# Nanobody Edits Against a DUF2442 Domain-Containing Protein

The target is a DUF2442 domain-containing protein from a Myxococcales bacterium.

Target sequence: MTDEPLAPEQRDHQGRLMLHLSPSTDRYFLRRTGEKLELELGAEAKDRFTSPSDVFWDYVVRDQGLSLYWERESGLWLVAGDASDENEAQLRSLAPRLRQHLNPERTA

Starting nanobody, numbered sequentially along the chain: EVQLVESGGGLVQTGDSLRLSCAASGSTSGFYVEAWFRQAPGKQRELVARVSLTGRTSYADFAKVRFTISRDTAKQTVYLQMSSLRPEDTAVYYCAVYQSFKEYWGQGTQVTVSS

Here is the predicted structure of the unmutated complex.
């Protein structure tokens, strides 16, 4: 069958916006997204955390932080670096482009 | 700057239940991932259960049926409800949180299950 639908947006317990990029748990999608951020979208890579169940890759784009977050249950998410309106606006601008990159056949 | 305090351990009999609590204090910022680990004498520390950033839970195979992790964000407390305890569950149980790319650990609470 076709790919699972994306999960609705949510906020973590710090109030940071989280936008689902892919329901796939294959870490290949994390790598592809990181490459697009770094090579095409001007992201500066910062710290990374890796474990069997959770992966965080931090970036700064246009002086605003964001993270790629992978979890084994639901796949890949884009997470705002803070709860400011500016950071959320950046996240909402980037997520559709990253989703398109990961699954160009996916429609709304 | 984050301090974790486990409580709720003790000596119990096979088949009993226990609820462990992990209270966080210090910095008021929230946590990314919260987990329980355990370590039996002479063995490596192992994951028991975790709550992800999205609020989803996962469990080690031995815990999937008998244990439940939960989070009370308002109290900054994570619980581990353990039921149908067995002697092989005897261990020091540690809570851990991941915040701002640092791991923080409690001092541990001893759980001893007699046959």
């Amino acid at each position: 069958m076709t790919d699972e639908p994306l999960a609705p947006e949510q906020r973590d317990h710090q109030g940071r916006l989280m936008l689902h990029l892919s329901p796939s748990t294959d870490r290949y999608f994390l790598r592809r997204t990181g490459e697009k951020l770094e090579l095409e979208l001007g992201a500066e890579a910062k710290d990374r955390f890796t474990s069997p169940s959770d992966v965080f890759w931090d970036y700064v784009v246009r002086d605003q932080g964001l993270s790629l977050y992978w979890e084994r249950e639901s796949g890949l998410w884009l997470v705002a670096g803070d709860a400011s309106d500016e950071n959320e606006a950046q996240l909402r601008s980037l997520a559709p482009r990253l989703r398109q990159h990961l699954n160009p056949e996916r429609t709304a | 700057e984050v301090q974790l305090v486990e409580s709720g351990g003790g000596l119990v009999q096979t088949g009993d239940s226990l609820r462990l609590s992990c209270a966080a204090s210090g910095s008021t910022s929230g946590f990314y991932v919260e987990a329980w680990f355990r370590q039996a004498p002479g063995k490596q520390r192992e994951l028991v259960a975790r709550v992800s950033l999205t609020g989803r839970t996962s469990y080690a195979d031995f815990a999937k049926v008998r244990f439940t992790i939960s989070r009370d964000t308002a109290k900054q407390t994570v619980y581990l409800q353990m039921s149908s305890l067995r002697p092989e569950d005897t261990a020091v149980y540690y809570c851990a949180v991941y915040q701002s790319f640092k791991e923080y650990w409690g001092q541990g609470t001893q759980v001893t299950v007699s046959s």

Every structure and every effect on binding described here is computed by a prediction model, not measured in a laboratory.

## 1. S52N

What happens when S52, a small polar residue in CDR2 of the binder, becomes the larger, still polar asparagine?

Predicted affinity falls steeply, and the starting design remains the baseline. In that design S52 hydrogen-bonds to the target's acidic E71. With N52 the model no longer settles on a reliable placement of the binder, so there are no new contacts to read. Both side chains are polar, so polarity alone is not the issue; the extra size of asparagine may be what this spot cannot absorb.

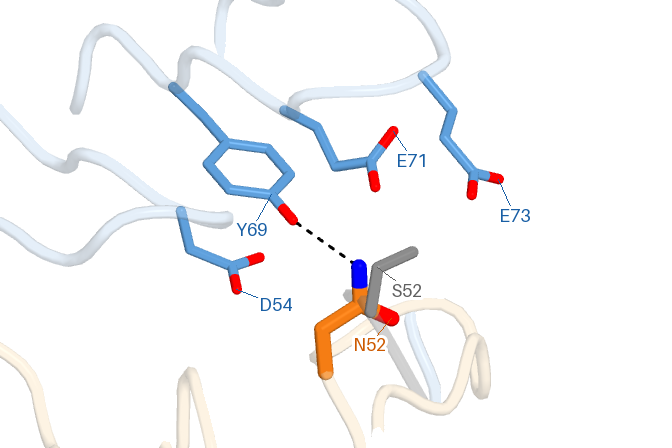
Close-up of S52N with the old side chain in gray, the new one in orange and target residues D54, Y69, E71 and E73 in blue. In every panel, a dashed line is a polar contact in that particular model; the text counts only contacts that most of the models share.

## 2. R50K

R50 is also in CDR2. Does lysine, which keeps the positive charge, serve as well as arginine?

It does not: computed binding drops by a large margin, and the baseline is unchanged. R50 forms salt bridges with the target's D54 and E73, rests against D54, and hydrogen-bonds to both the backbone and the side chain of S53. Once lysine is in place, the predicted complex loses its definition. Since the charge is preserved, the likely shortfall is in hydrogen bonding, where arginine's larger polar group can do more at once.

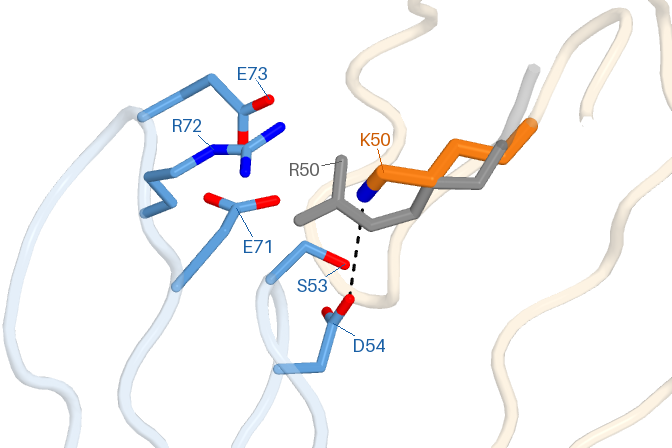
Close-up of R50K, with target residues S53, D54, E71, R72 and E73 drawn.

## 3. L53F

L53 is a nonpolar CDR2 residue. Can the bulkier, aromatic phenylalanine take its place?

Predicted affinity goes down sharply, so leucine stays in the baseline. L53 lies against the target's D12, M18, F56 and Y69, and its backbone hydrogen-bonds to Y69. With F53 the model gives no dependable arrangement of the two proteins. Phenylalanine is just as nonpolar, which suggests that its size is the problem among so many neighbors.

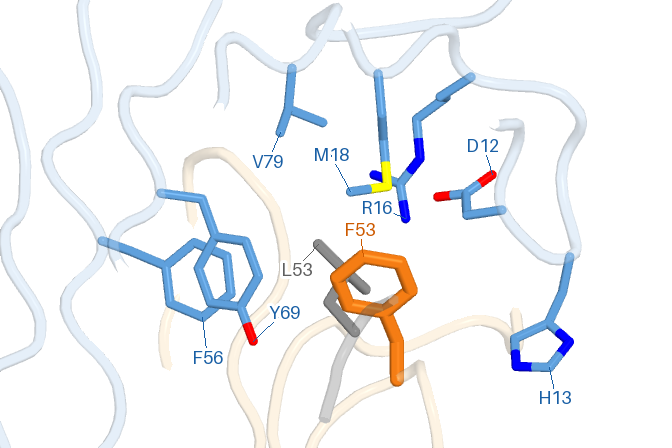
Close-up of L53F, with target residues D12, H13, R16, M18, F56, Y69 and V79 drawn.

## 4. F31Y

In CDR1, how much does it matter if F31 gains a hydroxyl group and becomes tyrosine?

Very little: computed binding holds steady, and the edit is not carried forward. The contact listed for F31 is a hydrogen bond from its backbone to the target's H13. Y31 keeps only a light touch on H13. The original bond did not come from the side chain, which may be why a change of side chain counts for so little here.

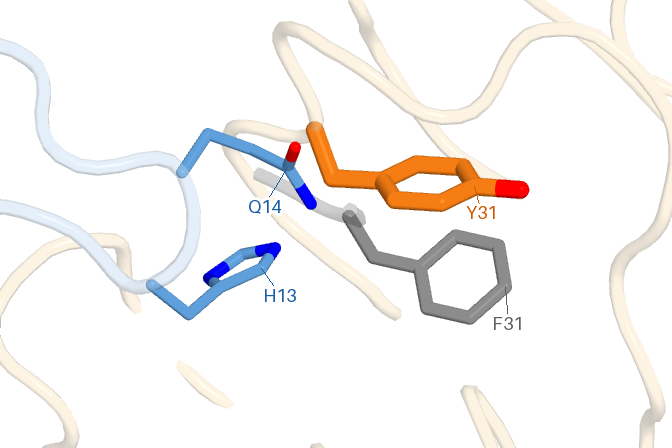
Close-up of F31Y, with target residues H13 and Q14 drawn.

## 5. V33N

V33 is a small nonpolar residue in CDR1. What if it is exchanged for polar asparagine?

The result is a severe fall in predicted affinity, and the baseline keeps V33. In the baseline, valine sits against the target's D54 and F56. After the edit, no trustworthy binding arrangement emerges. A plausible reason is polarity: asparagine brings a polar group to a place where valine offered F56 a nonpolar surface.

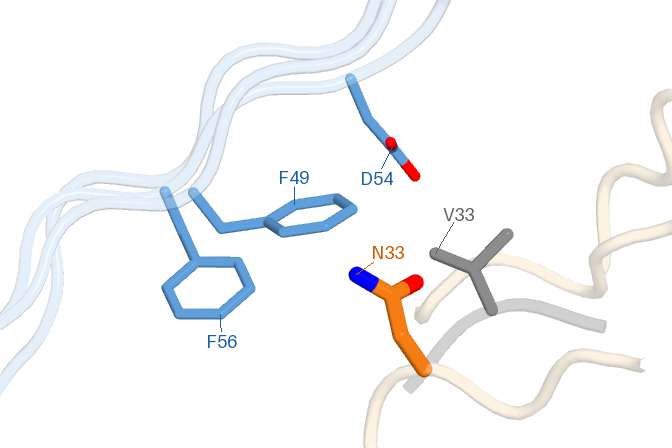
Close-up of V33N, with target residues F49, D54 and F56 drawn.

## 6. S58D

At S58, near the end of CDR2, what does a negative charge do in place of serine's neutral hydroxyl?

Computed binding goes down heavily, and the edit is dropped. S58 hydrogen-bonds to the target's E73, which is itself acidic. With D58 the modelled complex is no longer well defined. The likeliest explanation is charge: aspartate and E73 are both negative and should repel each other, whereas neutral serine can approach.

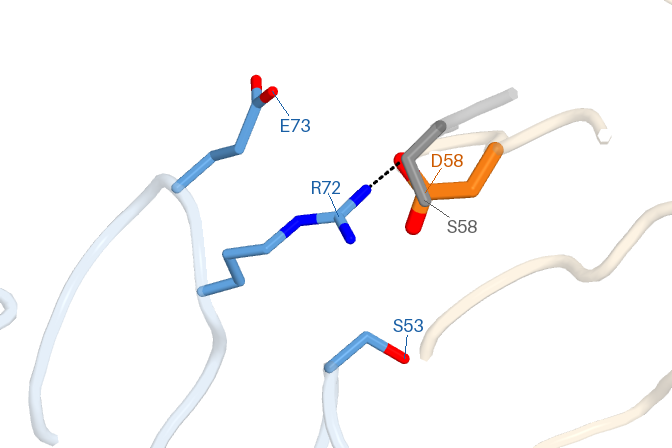
Close-up of S58D, with target residues S53, R72 and E73 drawn.

## 7. Q99S

Q99 is in CDR3 and has no lasting contact with the target. Is anything changed by trimming it to serine?

Yes, predicted affinity rises clearly, and Q99S joins the baseline. S99 itself only grazes the target's F49 and F56. More happens nearby: the neighboring S100 now hydrogen-bonds to D58, and the backbone of F31 hydrogen-bonds to Q14, while F101 moves off D58. The smaller side chain may give this loop room to bring S100 to D58, though the contacts do not prove it.

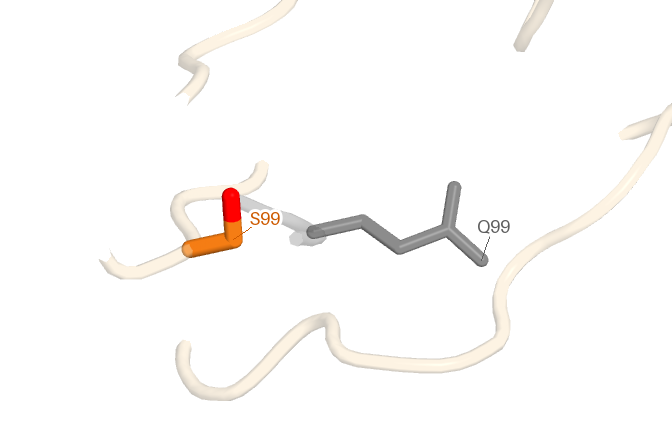
Close-up of Q99S, with no target residue close enough to be drawn.

## 8. L53F

Now that the baseline carries Q99S, does phenylalanine at CDR2 position 53 fare differently from step 3?

No, the drop in computed binding is again large, and the baseline keeps L53. In this version leucine rests against the target's D12, M18, Y69 and V79, with its backbone still hydrogen-bonded to Y69. F53 once more leaves the model without a convincing complex. The repeat fits the earlier inference that the larger aromatic ring is too big for this site.

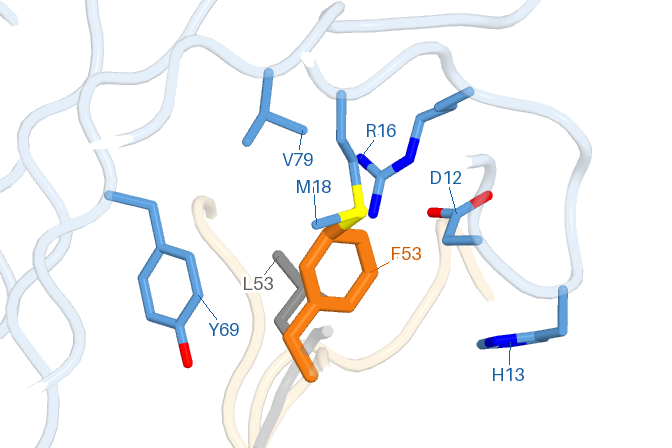
Close-up of L53F on the updated baseline, with target residues D12, H13, R16, M18, Y69 and V79 drawn.

## 9. E103D

E103 sits late in CDR3. What comes of shortening it to aspartate while keeping its negative charge?

Predicted affinity improves plainly, and E103D is carried forward alongside Q99S. At the edited position almost nothing differs, as both side chains make only slight contact with the target's F49. The visible changes are in CDR1: G30 gains a backbone hydrogen bond to R16, and F31 moves onto R16 and F56. In exchange, Y32 leaves those same two residues and F31 gives up its backbone bond to Q14. How a shorter acid in CDR3 would bring this about is not evident from the contacts.

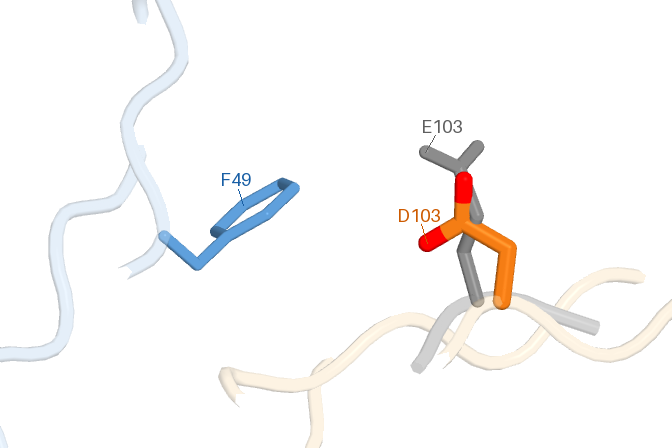
Close-up of E103D, with target residue F49 drawn.

## 10. F31P

F31 in CDR1 now lies against the target. Would the smaller, nonaromatic proline do in its place?

Computed binding goes up, by a clear step, and F31P enters the baseline. F31 touched the target's R16, F56, S67, V79, A80 and G81; P31 keeps the first four and leaves the last two. Y32 gains a backbone hydrogen bond to H13, while R50 loses its bond to the S53 side chain and T54 its backbone bond to Q10. On balance the contacts do not explain the gain. They do suggest that a compact nonpolar residue is enough here, without an aromatic ring.

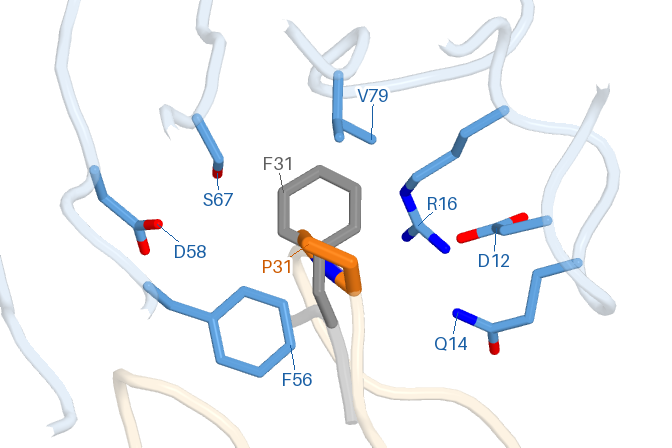
Close-up of F31P, with target residues D12, Q14, R16, F56, D58, S67 and V79 drawn.

## 11. V33I

Position 33 in CDR1 comes up again, this time with isoleucine, which is nonpolar like valine but slightly larger. How does it do?

Predicted affinity climbs once more, a plain improvement, and V33I becomes part of the baseline. I33 stays against the target's D54 and F56 but no longer reaches Y69. Elsewhere, the binder's R50 is no longer crowded by R72, a target residue of the same charge. Together with the failure of asparagine in step 5, this suggests that the position favors a nonpolar side chain and has room for a little more bulk.

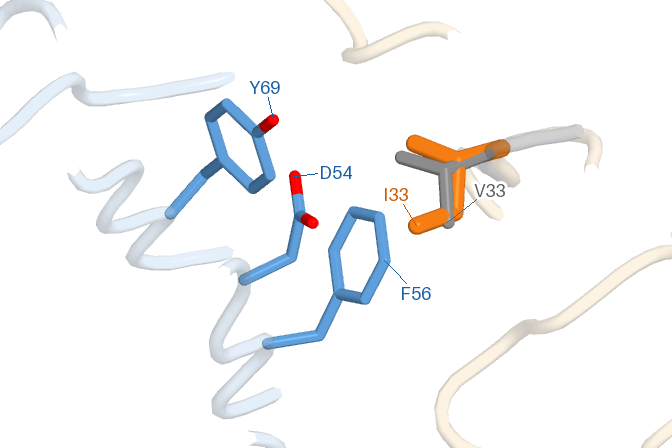
Close-up of V33I, with target residues D54, F56 and Y69 drawn.

## 12. F101R

F101, in CDR3, now makes only slight contact with the target's acidic D47. Does a positively charged arginine do more there?

Not measurably in the model: computed binding is essentially level, and F101 stays in the baseline. R101 does lie against D47 and forms a salt bridge with it, as opposite charges would lead one to expect, and T54 also picks up contact with M18. Even so, the prediction does not reward the added contacts. This pairing may simply contribute little to the whole.

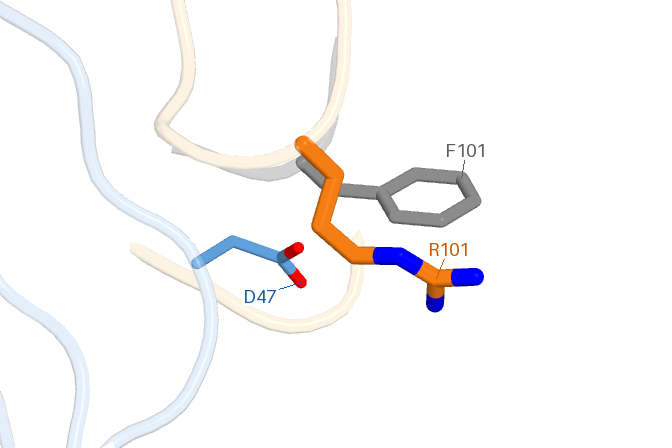
Close-up of F101R, with target residue D47 drawn.

## 13. T28I

T28 is at the start of CDR1. What follows from replacing its polar side chain with a nonpolar isoleucine?

Predicted affinity stays about where it was, and the edit is left out. T28 only brushes the target's R16, while I28 forms a backbone hydrogen bond to Q14. T54 also gains contact with M18. Against that, G30 loses its backbone bond to R16, P31 moves off S67, and Y32 loses its hydrogen bond to Q14. These gains and losses probably offset one another.

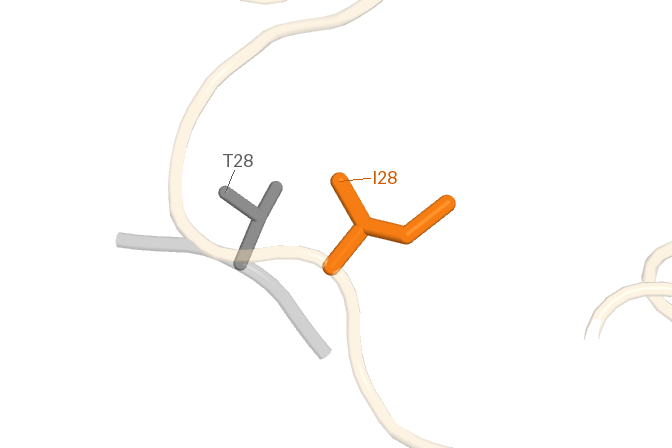
Close-up of T28I, with no target residue close enough to be drawn.

## 14. R56T

R56, in CDR2, carries a positive charge. What is lost if it becomes the short, neutral threonine?

In predicted affinity, next to nothing; the baseline still keeps R56. Arginine forms a salt bridge with the target's E71 and rests against E73. T56 gives up the salt bridge but remains against E73. Since S52 and T54 of the binder also hydrogen-bond to E71, that acidic residue may not depend on R56 for a partner.

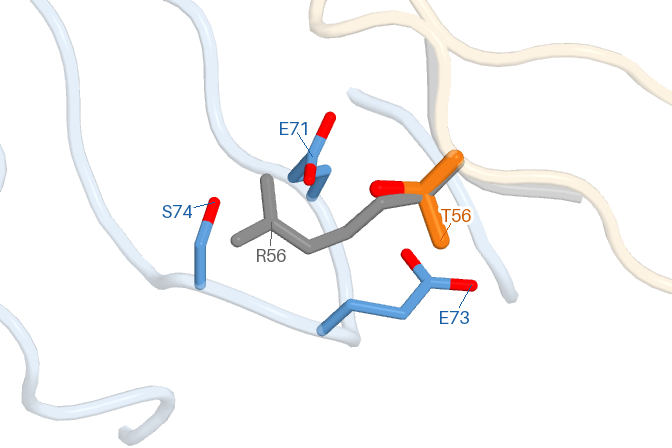
Close-up of R56T, with target residues E71, E73 and S74 drawn.

## 15. R50G

And what if R50, also in CDR2, loses its side chain altogether and becomes glycine?

Computed binding declines clearly, though less than it did with lysine in step 2, and the baseline holds. R50 had been making salt bridges with the target's D54 and E73 and a hydrogen bond to the backbone of S53. G50 has no lasting contact at all. E34 now reaches H13 and S52 settles against E71, but this does not make up the difference. The loss of arginine's charge and hydrogen bonding is the likely cause.

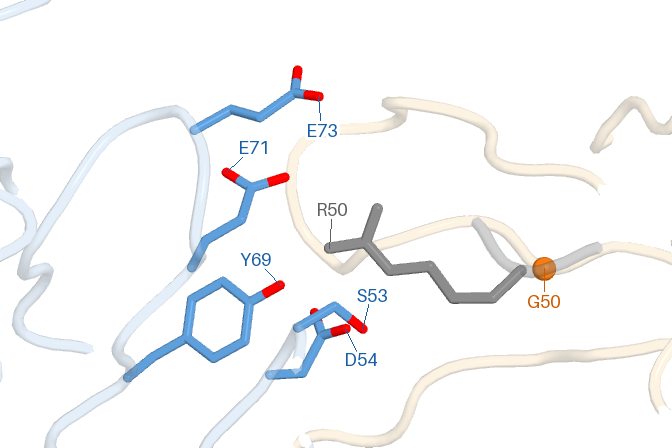
Close-up of R50G, with target residues S53, D54, Y69, E71 and E73 drawn.

## 16. G30Y

G30 in CDR1 has no side chain. Does a large aromatic tyrosine add anything?

Predicted affinity barely moves, and glycine is retained. The backbone hydrogen bond at this position passes from the target's R16 to Q14, and the new ring brings no lasting contact of its own. L53 gains F56, while P31 leaves S67 and V79 and Y32 loses its hydrogen bond to Q14. The added size seems to be tolerated rather than used.

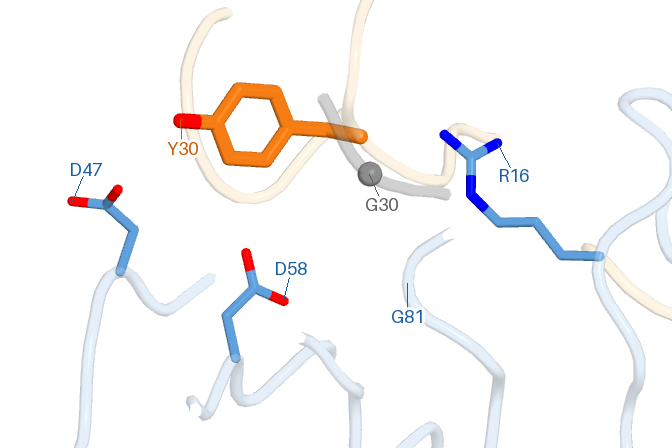
Close-up of G30Y, with target residues R16, D47, D58 and G81 drawn.

## 17. R56Y

Back in CDR2, can an aromatic tyrosine replace the charged R56?

It can, with computed binding much the same as before, but it brings no advantage and is not adopted. As with threonine in step 14, the salt bridge to the target's E71 disappears and the contact with E73 remains. E34 gains a hydrogen bond to H13, and the backbone of T54 gains one to E71. Two quite different replacements now give the same answer, so the charge at position 56 appears dispensable.

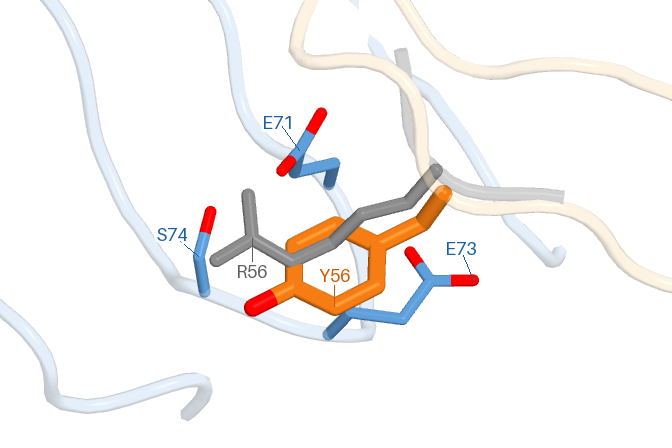
Close-up of R56Y, with target residues E71, E73 and S74 drawn.

## 18. L53I

Isoleucine has the same atoms as leucine, branched differently. Is it an acceptable stand-in for L53 in CDR2?

No: predicted affinity plunges, and L53 remains in the baseline. Here the model does still place the binder. I53 keeps the target's M18 and Y69 and the backbone hydrogen bond to Y69, and it gains F56, but it loses D12 and V79. In CDR1, P31 leaves R16, and Y32 exchanges its bonds to H13 and Q14 for a different one to H13. So modest a set of changes hardly accounts for so large a drop, though side-chain shape may matter here as well as size.

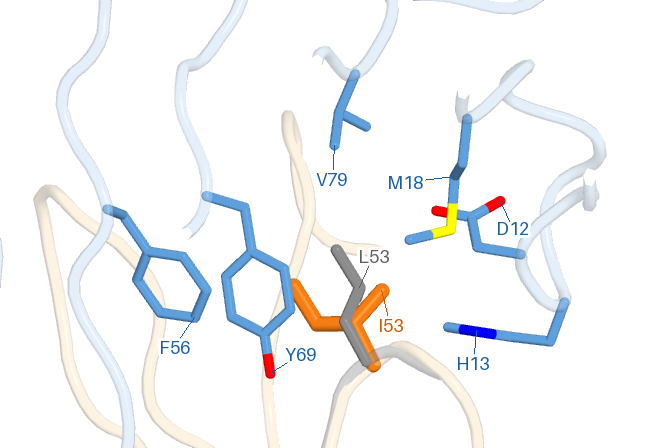
Close-up of L53I, with target residues D12, H13, M18, F56, Y69 and V79 drawn.

## 19. S29E

S29, in CDR1, lies near the target's positively charged R16. Does a negative glutamate make use of that?

Apparently not, as computed binding is practically unchanged and the baseline stands. S29 makes only faint contact with R16 and G81, and E29 keeps just the faint contact with R16. Opposite charges could attract, but no salt bridge appears in the model, which fits the flat result.

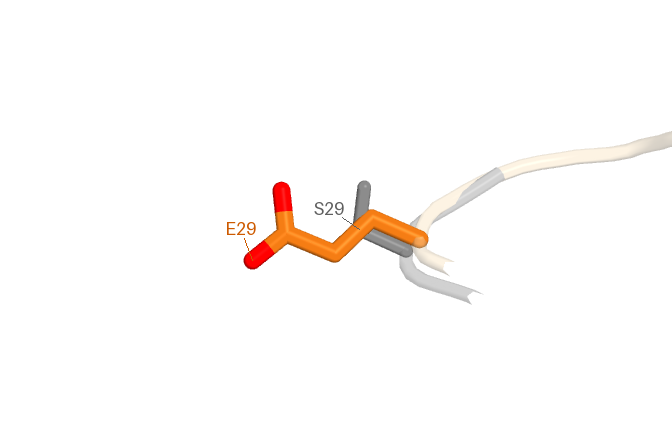
Close-up of S29E, with no target residue close enough to be drawn.

## The best design and what this target wants

The best design overall is the baseline reached in step 11, which carries Q99S+E103D+F31P+V33I. Its predicted affinity is far above that of the starting nanobody, and its modelled interface is confident.

Final sequence: EVQLVESGGGLVQTGDSLRLSCAASGSTSGPYIEAWFRQAPGKQRELVARVSLTGRTSYADFAKVRFTISRDTAKQTVYLQMSSLRPEDTAVYYCAVYSSFKDYWGQGTQVTVSS

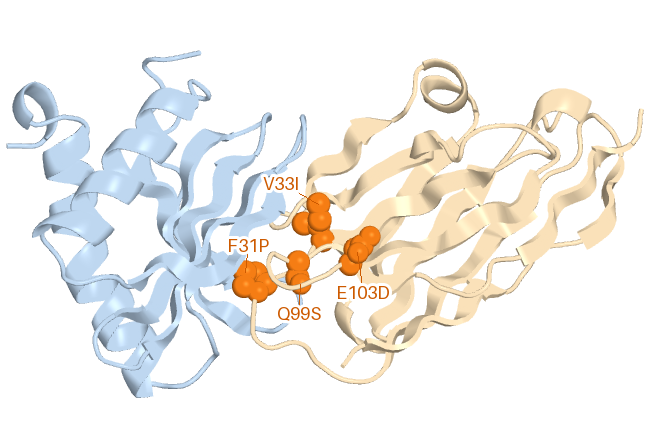
The whole final complex, with the target in pale blue, the binder in pale orange and the side chains that differ from the start shown as orange spheres.

The predictions favor a binder whose CDR2 carries the core of the interface. Position 53 wants leucine exactly: phenylalanine fails twice and isoleucine fails too, so being nonpolar is not enough to fill the site around D12, M18, Y69 and V79. Position 50 wants arginine, which answers the acidic D54 and E73 and also bonds to S53; neither lysine's charge alone nor an empty glycine replaces it. Small, neutral, polar serine suits positions 52 and 58, near E71 and E73. Asparagine at the first and aspartate at the second are both heavily penalized, and a negative charge facing E73 is best avoided.

In CDR1, position 33 favors a nonpolar side chain against F56, with isoleucine ahead of valine and asparagine far behind. Position 31 accepts a compact nonpolar proline, which does better than phenylalanine in the one background where the two are compared.

In CDR3, the smaller serine at 99 and the shorter aspartate at 103 each help, but neither makes much contact itself, so the reasons remain uncertain. S100, bonded to D58, may be part of the first gain.

Other positions leave more freedom. R56 can lose its salt bridge with E71 at no predicted cost, and edits at 28, 29, 30 and 101 change little, even when one adds a salt bridge to D47. An extra contact at the margins is therefore no promise of stronger predicted binding. For this target, the predictions favor protecting L53, R50, S52 and S58 first, and then adjusting the nonpolar fit in CDR1.